Mutating a minibinder against an ArsR family regulator

The target was a bacterial DNA-binding transcriptional regulator of the ArsR family. Its site was mostly helical, with exposed leucines and alanines set among charged side chains and a few strand and loop residues alongside.

Target sequence: MHADKQTSTGASHGPADTAPLVELDSPTVELAAEVFGMLADATRVRIVLVLSTGEHAVNDLAEAVGKTPASVSQHLAKLRLARIVATRQEGTRVFYRLINGHARRLVADAIFQAEHSVAGVGGADAIPPHHRNDDARGPVTAGDSDA

Starting binder, 71 residues: PSPIIRNVGRLPPGEFAEYAVDIAREPDVSPEARRLARKFAAGTATEADKERMLVELQEFQERLNAADAQQ

Co-folded model of the target and the binder:
Amino acid sequence: MHADKQTSTGASHGPADTAPLVELDSPTVELAAEVFGMLADATRVRIVLVLSTGEHAVNDLAEAVGKTPASVSQHLAKLRLARIVATRQEGTRVFYRLINGHARRLVADAIFQAEHSVAGVGGADAIPPHHRNDDARGPVTAGDSDA
Amino acid sequence: PSPIIRNVGRLPPGEFAEYAVDIAREPDVSPEARRLARKFAAGTATEADKERMLVELQEFQERLNAADAQQ
């Protein structure tokens, strides 16, 4: 592990050459809190996970997350309003996609944190759920965005 | 207005227009929001139109939040 990367030169950044991401009273802090509130719903987390694999129509998402299409449509409208998802039209078909990688990374980090809060995180006994092969739903890719 | 609505209001004009057109395809968005979206699509929307759109989007968010609470 390299703690001393010499990437800060001549700038008067805070201690340890790291500055806060934003000022504490920045309106971006309130926006970030609302984004976390948007992701504080298990169905919406599942929707983000499914969309991390590509574009999907509402009925595909509903089947994947085990909810009605009407329920999923309501969740998608909230994600769309917040610019977490967008649509692409193909004739009469509408496909949803993540706008960028940020929601995926937030969800992945939250899942990684949840998995590693189990006793023995990093020890020989701790096996993240995505290594368990629980069924045909496939593994959740928590934290492997290490690159 | 909510942080989300304030944030989309700060988008550059071209990005806001794309967003407005996209969100107005939601079936439960207001008829006024749909009317305004057509102006954004045509490139004829004014700053007053944007202010009205943000009000419509705030109201849409409130309806979505109410529906979410009912589940």

All structures and binding outcomes here were predicted by computation, and none was measured. Each trial mutated the parent sequence, meaning the best binder so far, and was compared with it.

In trial 1, E26R, L57A and L64D yielded a far looser predicted binder, with no reliable placement on the target. The binder's Glu26 had formed a salt bridge with target Arg80 and a hydrogen bond with target Tyr96, while its two leucines had covered target Leu81, Ala77 and Lys78. Setting arginine against arginine and removing two hydrophobic contacts could each have hurt, but their effects could not be separated.

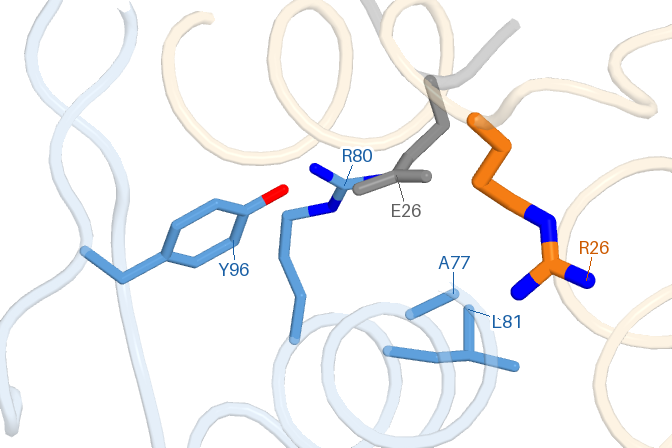
E26R near target Ala77, Arg80, Leu81 and Tyr96, with the old side chain gray, the new one orange and target residues blue. The close-ups each come from a single predicted structure, whose polar contacts are dashed; the description keeps to bonds found in a majority of the models.

With P3A, in trial 2, the binder was predicted to grip the target about the same. Alanine lay against target Glu30, Leu31 and Glu34, as proline had, and added a backbone hydrogen bond to that Glu34. Binder Arg6 gained a salt bridge to target Glu30, but binder Gln61 lost its hydrogen bond to target Glu34. These changes may have cancelled, and the mutation was not kept.

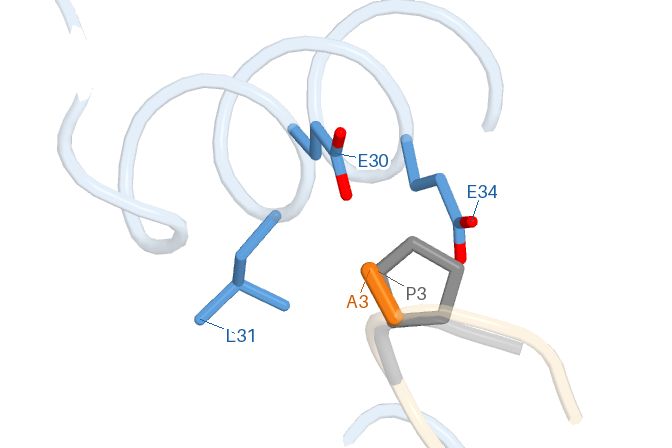
P3A beside target Glu30, Leu31 and Glu34.

With L11V in place in trial 3, modelled engagement was far worse than for the parent sequence. Leu11, in the loop after the binder's first helix, had rested on target Arg83, and the variant had no dependable bound pose. A shorter, beta-branched residue might have disturbed the loop, but that one contact hardly explained so large a loss.

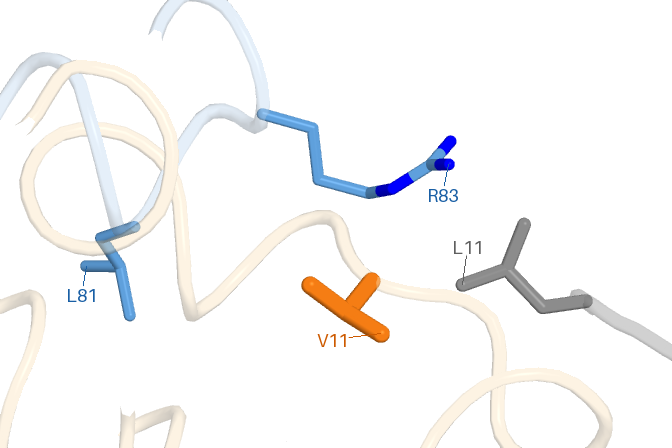
L11V, laid onto the earlier design's pose, with target Leu81 and Arg83.

Trial 4 applied P3D, N65D and D68Y, giving a much looser binder in the prediction. In the binder's first helix, Asp3 brought a negative charge close to target Glu30 and Glu34. In its fourth helix, Asp65 made a salt bridge with target Lys78, but Tyr68 gave up bridges to target Arg44 and Lys78 for contacts with target Asp41 and His75. The new repulsion and the lost ion pairs were both plausible causes.

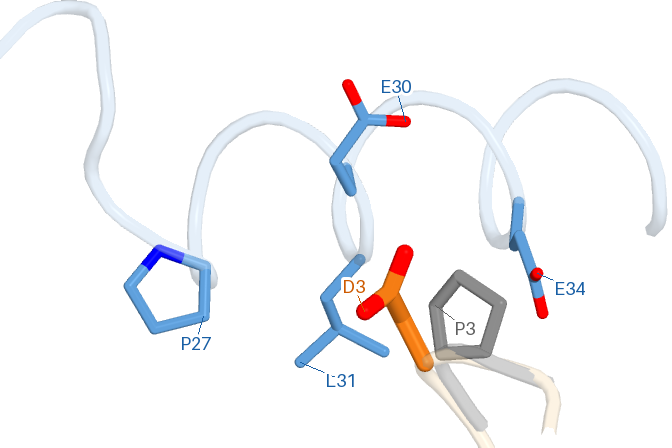
P3D with the target's Pro27, Glu30, Leu31 and Glu34.

With D22N, in trial 5, the computed grip was about the same, and the parent sequence stayed. This residue in the binder's second helix still hydrogen-bonded to target Arg80 and Thr87, although the salt bridge to the arginine was gone. A neutral amide of similar shape apparently served as well as the carboxylate.

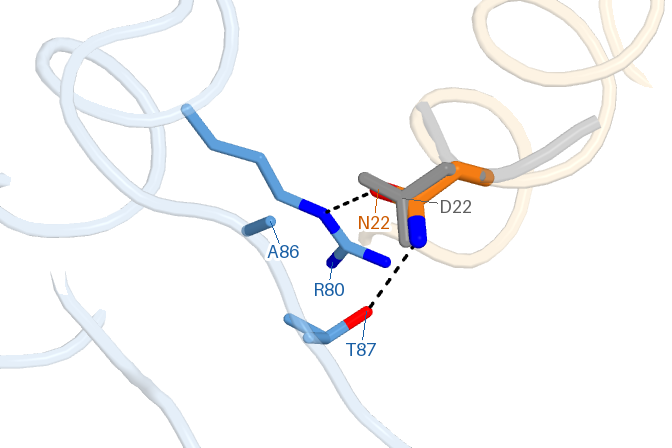
D22N with target Arg80, Ala86 and Thr87.

With I4F, Y19H and N65F in trial 6, the target was predicted to be engaged worse than by the parent sequence. Both phenylalanines reached target Met38, but hydrogen bonds to target Glu34 and Lys78 disappeared. Binder His19 still touched target Arg83, yet lost the tyrosine's packing on target Leu81 and its hydrogen bond to that residue's backbone. The added hydrophobic contact seemingly did not repay these losses.

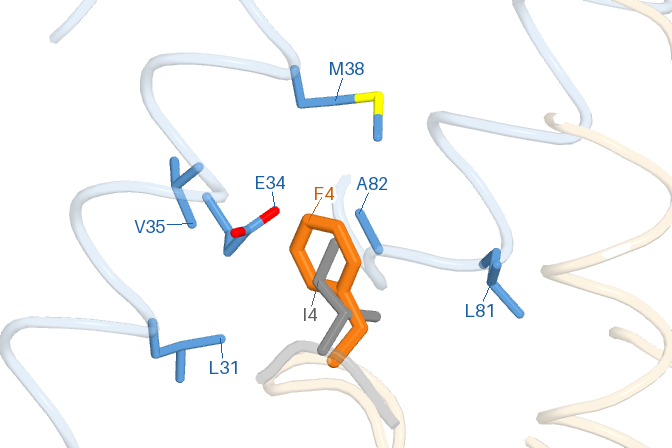
I4F among target Leu31, Glu34, Val35, Met38, Leu81 and Ala82.

In trial 7, I4L, L11Y and Y19K produced a far looser modelled binder. Binder Leu4 packed much as isoleucine had but lost the backbone hydrogen bond to target Glu34, while binder Tyr11 added a hydrogen bond to target Arg83. Binder Lys19 only bonded to the backbone of target Arg80, and binder Ile5 and Leu57 also left target Leu81. Uncovering that leucine may have been costly, though this trial alone could not assign blame.

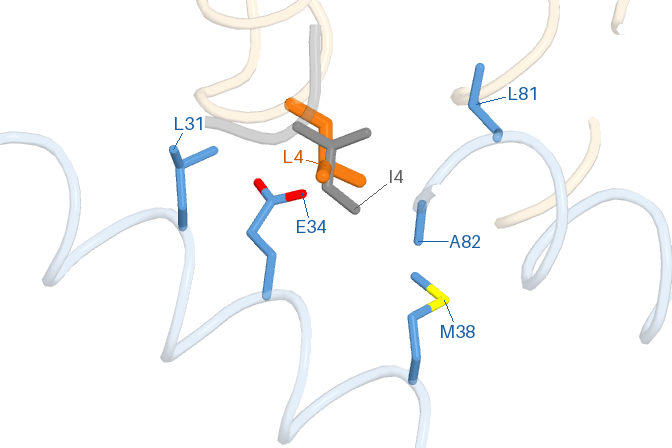
I4L with target Leu31, Glu34, Met38, Leu81 and Ala82.

With Y19K alone, in trial 8, the predicted grip was far worse. Lysine again found the backbone of target Arg80, in place of the tyrosine's contacts with target Leu81 and Arg83. Elsewhere, hydrogen bonds to target Glu34 were lost and others formed to target Gln74 and Gln89. This mutation was therefore enough for a large loss, probably because a flexible cation was a poor substitute for a broad ring beside a leucine and two arginines.

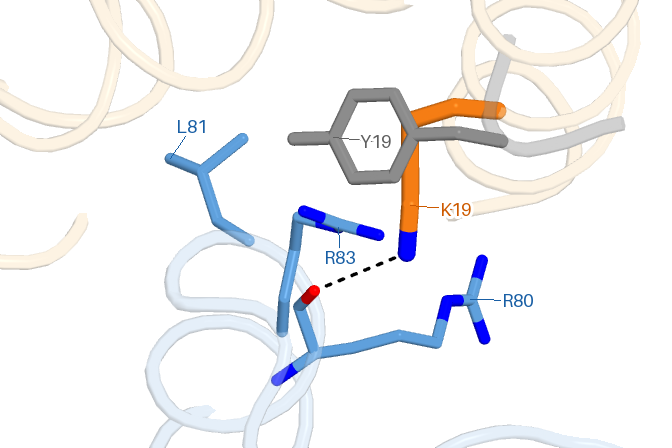
Y19K with target Arg80, Leu81 and Arg83.

With P3V, Y19Q and I23L in trial 9, computed engagement fell far below that of the parent sequence. Binder Val3 and Leu23 kept their predecessors' partners, whereas binder Gln19 behaved like the lysine, bonding to the backbone of target Arg80 without packing. Since glutamine is neutral, this hinted that losing the ring mattered apart from charge, although the other mutations may have contributed.

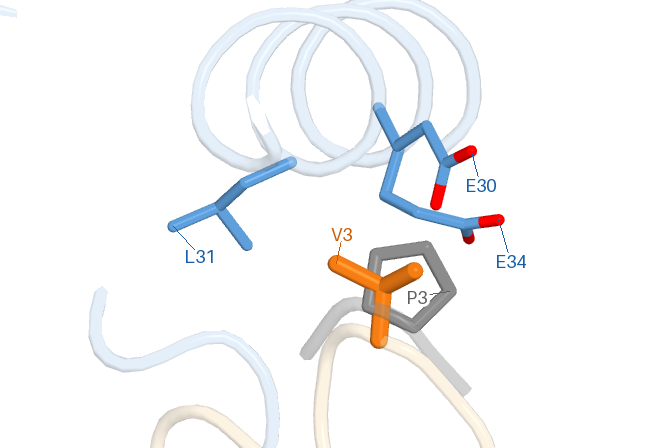
P3V beside target Glu30, Leu31 and Glu34.

P27F, applied in trial 10, yielded a tighter predicted binder. The proline, in the loop after the binder's second helix, had made no lasting contact. Phenylalanine lay against target Leu76, Ala77, Arg80 and Tyr96, where helix meets strand, and binder Phe60 gained contact with target Ala77. Covering this largely nonpolar patch apparently outweighed the hydrogen bonds lost by binder Asp22. The variant became the parent sequence.

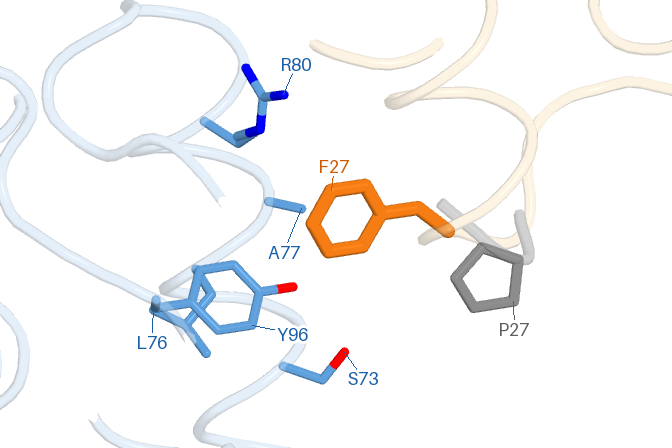
P27F with target Ser73, Leu76, Ala77, Arg80 and Tyr96.

With P3A, E26N and D68E added in trial 11, the binder was predicted to grip better. Binder Ala3 again made its backbone hydrogen bond to target Glu34, and binder Arg6 paired with target Glu30. Binder Asn26 traded the salt bridge with target Arg80 for packing on target Val94, while binder Asp22 took over the contact with target Thr87. Binder Glu68 preserved the bridges to target Arg44 and Lys78. No single mutation could be credited, and all three were carried forward in the new parent sequence.

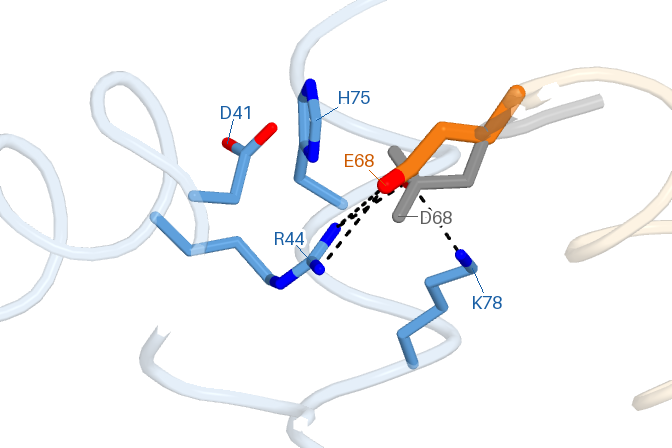
D68E with target Asp41, Arg44, His75 and Lys78.

With F60L in place in trial 12, the target was engaged worse in the model. Phe60, in the binder's fourth helix, had spanned target Ala77 and Leu81, whereas leucine reached only the latter. Binder Asp22 also came away from target Thr87. The ring's breadth probably helped seat the binder across this nonpolar face.

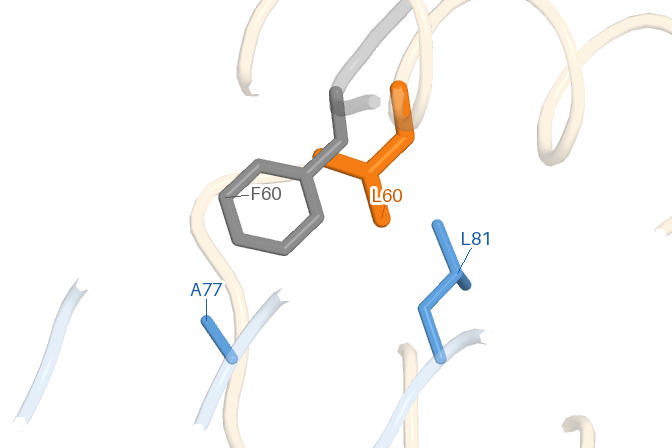
F60L with target Ala77 and Leu81.

In trial 13, the reversion F27P gave a looser predicted binder. The ring's contacts with target Leu76, Ala77, Arg80 and Tyr96 vanished, and neighbouring binder Arg25 and Asn26 left target Gln89 and Val94. This supported the value of the phenylalanine in a second sequence background, and it stayed.

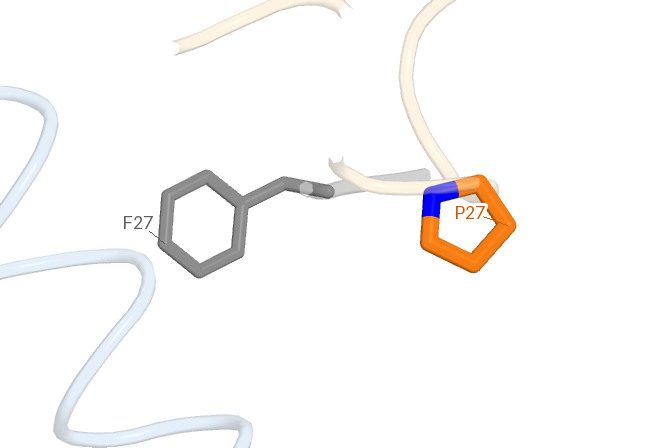
F27P, with the old binder laid onto the new pose and no target residue close enough to be drawn.

With L11D, N65W and E68Y, in trial 14, the expected grip was worse. Binder Asp11 formed a salt bridge with target Arg83, and binder Trp65 lay on target Met38 and Lys78, losing the hydrogen bond to that lysine. Binder Tyr68 bonded to target Asp41 but again surrendered the bridges to target Arg44 and Lys78. That loss, shared with trial 4, was a reasonable suspect, though it was not isolated.

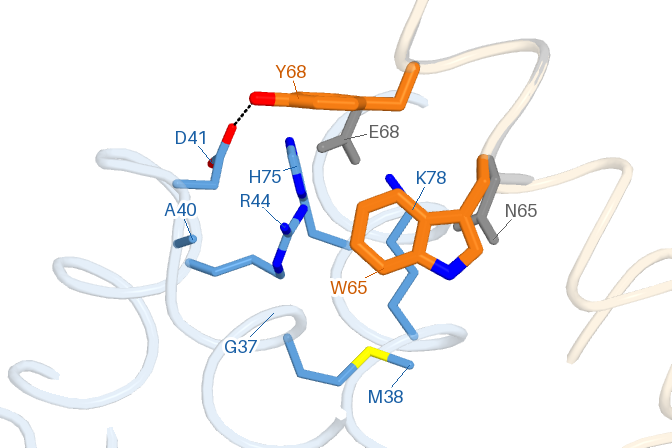
E68Y and N65W with target Met38, Asp41, Arg44, His75 and Lys78.

With R25Y in trial 15, the target was predicted to be engaged about as well as by the parent sequence, which was retained. Binder Arg25 had leaned on target Gln89, and tyrosine found no regular partner, suggesting that this peripheral contact was worth little.

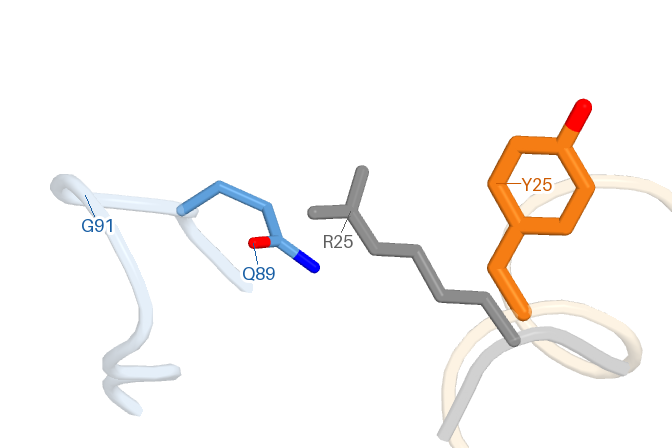
R25Y near target Gln89 and Gly91.

In trial 16, A3Q, R25Q and F27Y yielded a binder computed to be roughly equivalent to the parent sequence, and they were not adopted. Binder Gln3 kept the alanine's contacts, although binder Arg6 lost its salt bridge, and binder Gln25 only grazed target Gln89. Binder Tyr27 left target Leu76 but stayed on target Ala77, Arg80 and Tyr96, hydrogen-bonding to the last. The patch seemed to accept either aromatic ring.

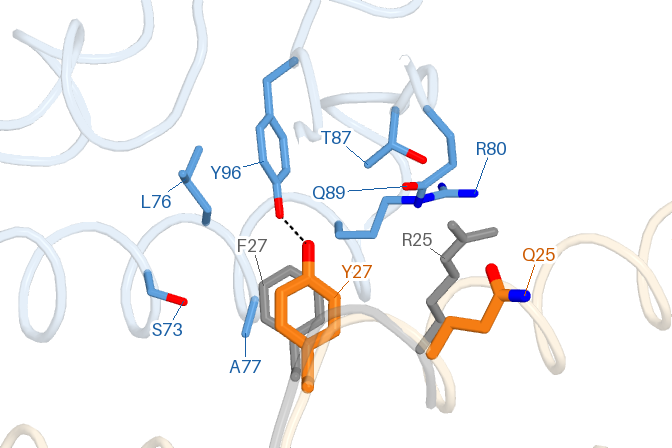
F27Y and R25Q with target Leu76, Ala77, Arg80, Gln89 and Tyr96.

With A3V, L11W and L64W, in trial 17, the predicted grip was far worse, and the binder could not be placed with any certainty. Binder Leu11 had rested on target Arg83, and binder Leu64 on target Gln74, Ala77 and Lys78. Tryptophan may have been too bulky at either position, but there were no reliable new contacts to test that idea.

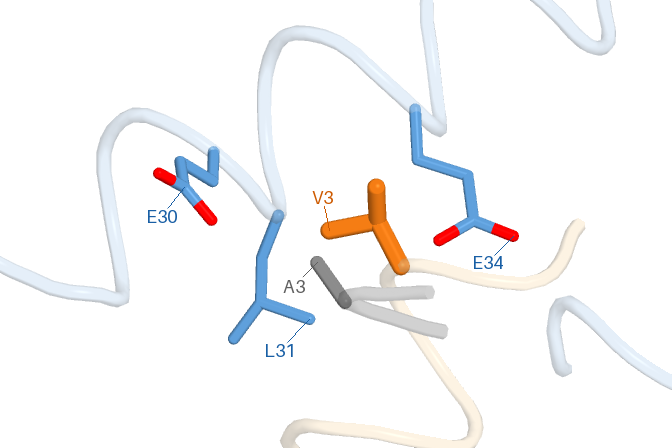
A3V with target Glu30, Leu31 and Glu34.

The best design was thus that of trial 11, carrying P3A, E26N, P27F and D68E. Its predicted binding was far better than the starting binder's, and its interface was modelled with confidence.

Final sequence: PSAIIRNVGRLPPGEFAEYAVDIARNFDVSPEARRLARKFAAGTATEADKERMLVELQEFQERLNAAEAQQ

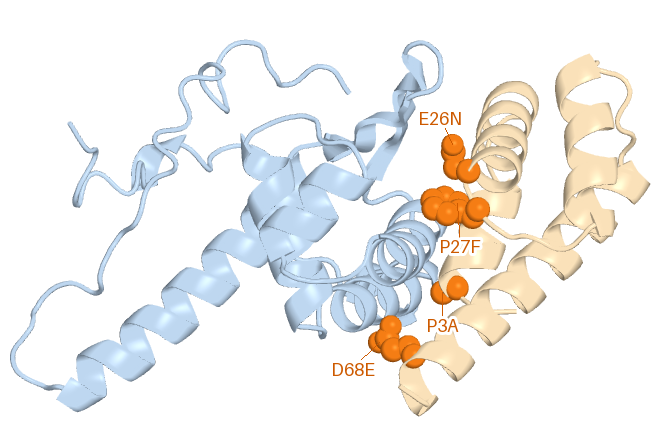
The final complex, with the target pale blue, the binder pale orange and the side chains that differ from the start as orange spheres.

Overall, the predictions favored a binder that covered the target's helical face from Leu76 to Leu81 with aromatic side chains. The clearest cases were binder Tyr19, packed on target Leu81 and Arg83 and bonded to the leucine's backbone; binder Phe27, or probably tyrosine, against target Arg80 and Tyr96; and binder Phe60 across target Ala77 and Leu81. Leucine was favored at binder position 11 and, on evidence from combined mutations only, at 64.

Around that core, the favored design held target Glu30 and Glu34 through its Arg6 and the backbone of its first helix, offered target Arg80 and Thr87 an aspartate at binder position 22, where asparagine also served, and met target Arg44 and Lys78 with an acid at binder position 68. Binder position 25 tolerated change, and position 3 accepted proline, alanine or glutamine. The predictions argued against removing the three aromatic rings or putting valine at binder position 11 and, less certainly, against an acid at 3, arginine at 26, aspartate or tryptophan at 11 or 64, and tyrosine at 68.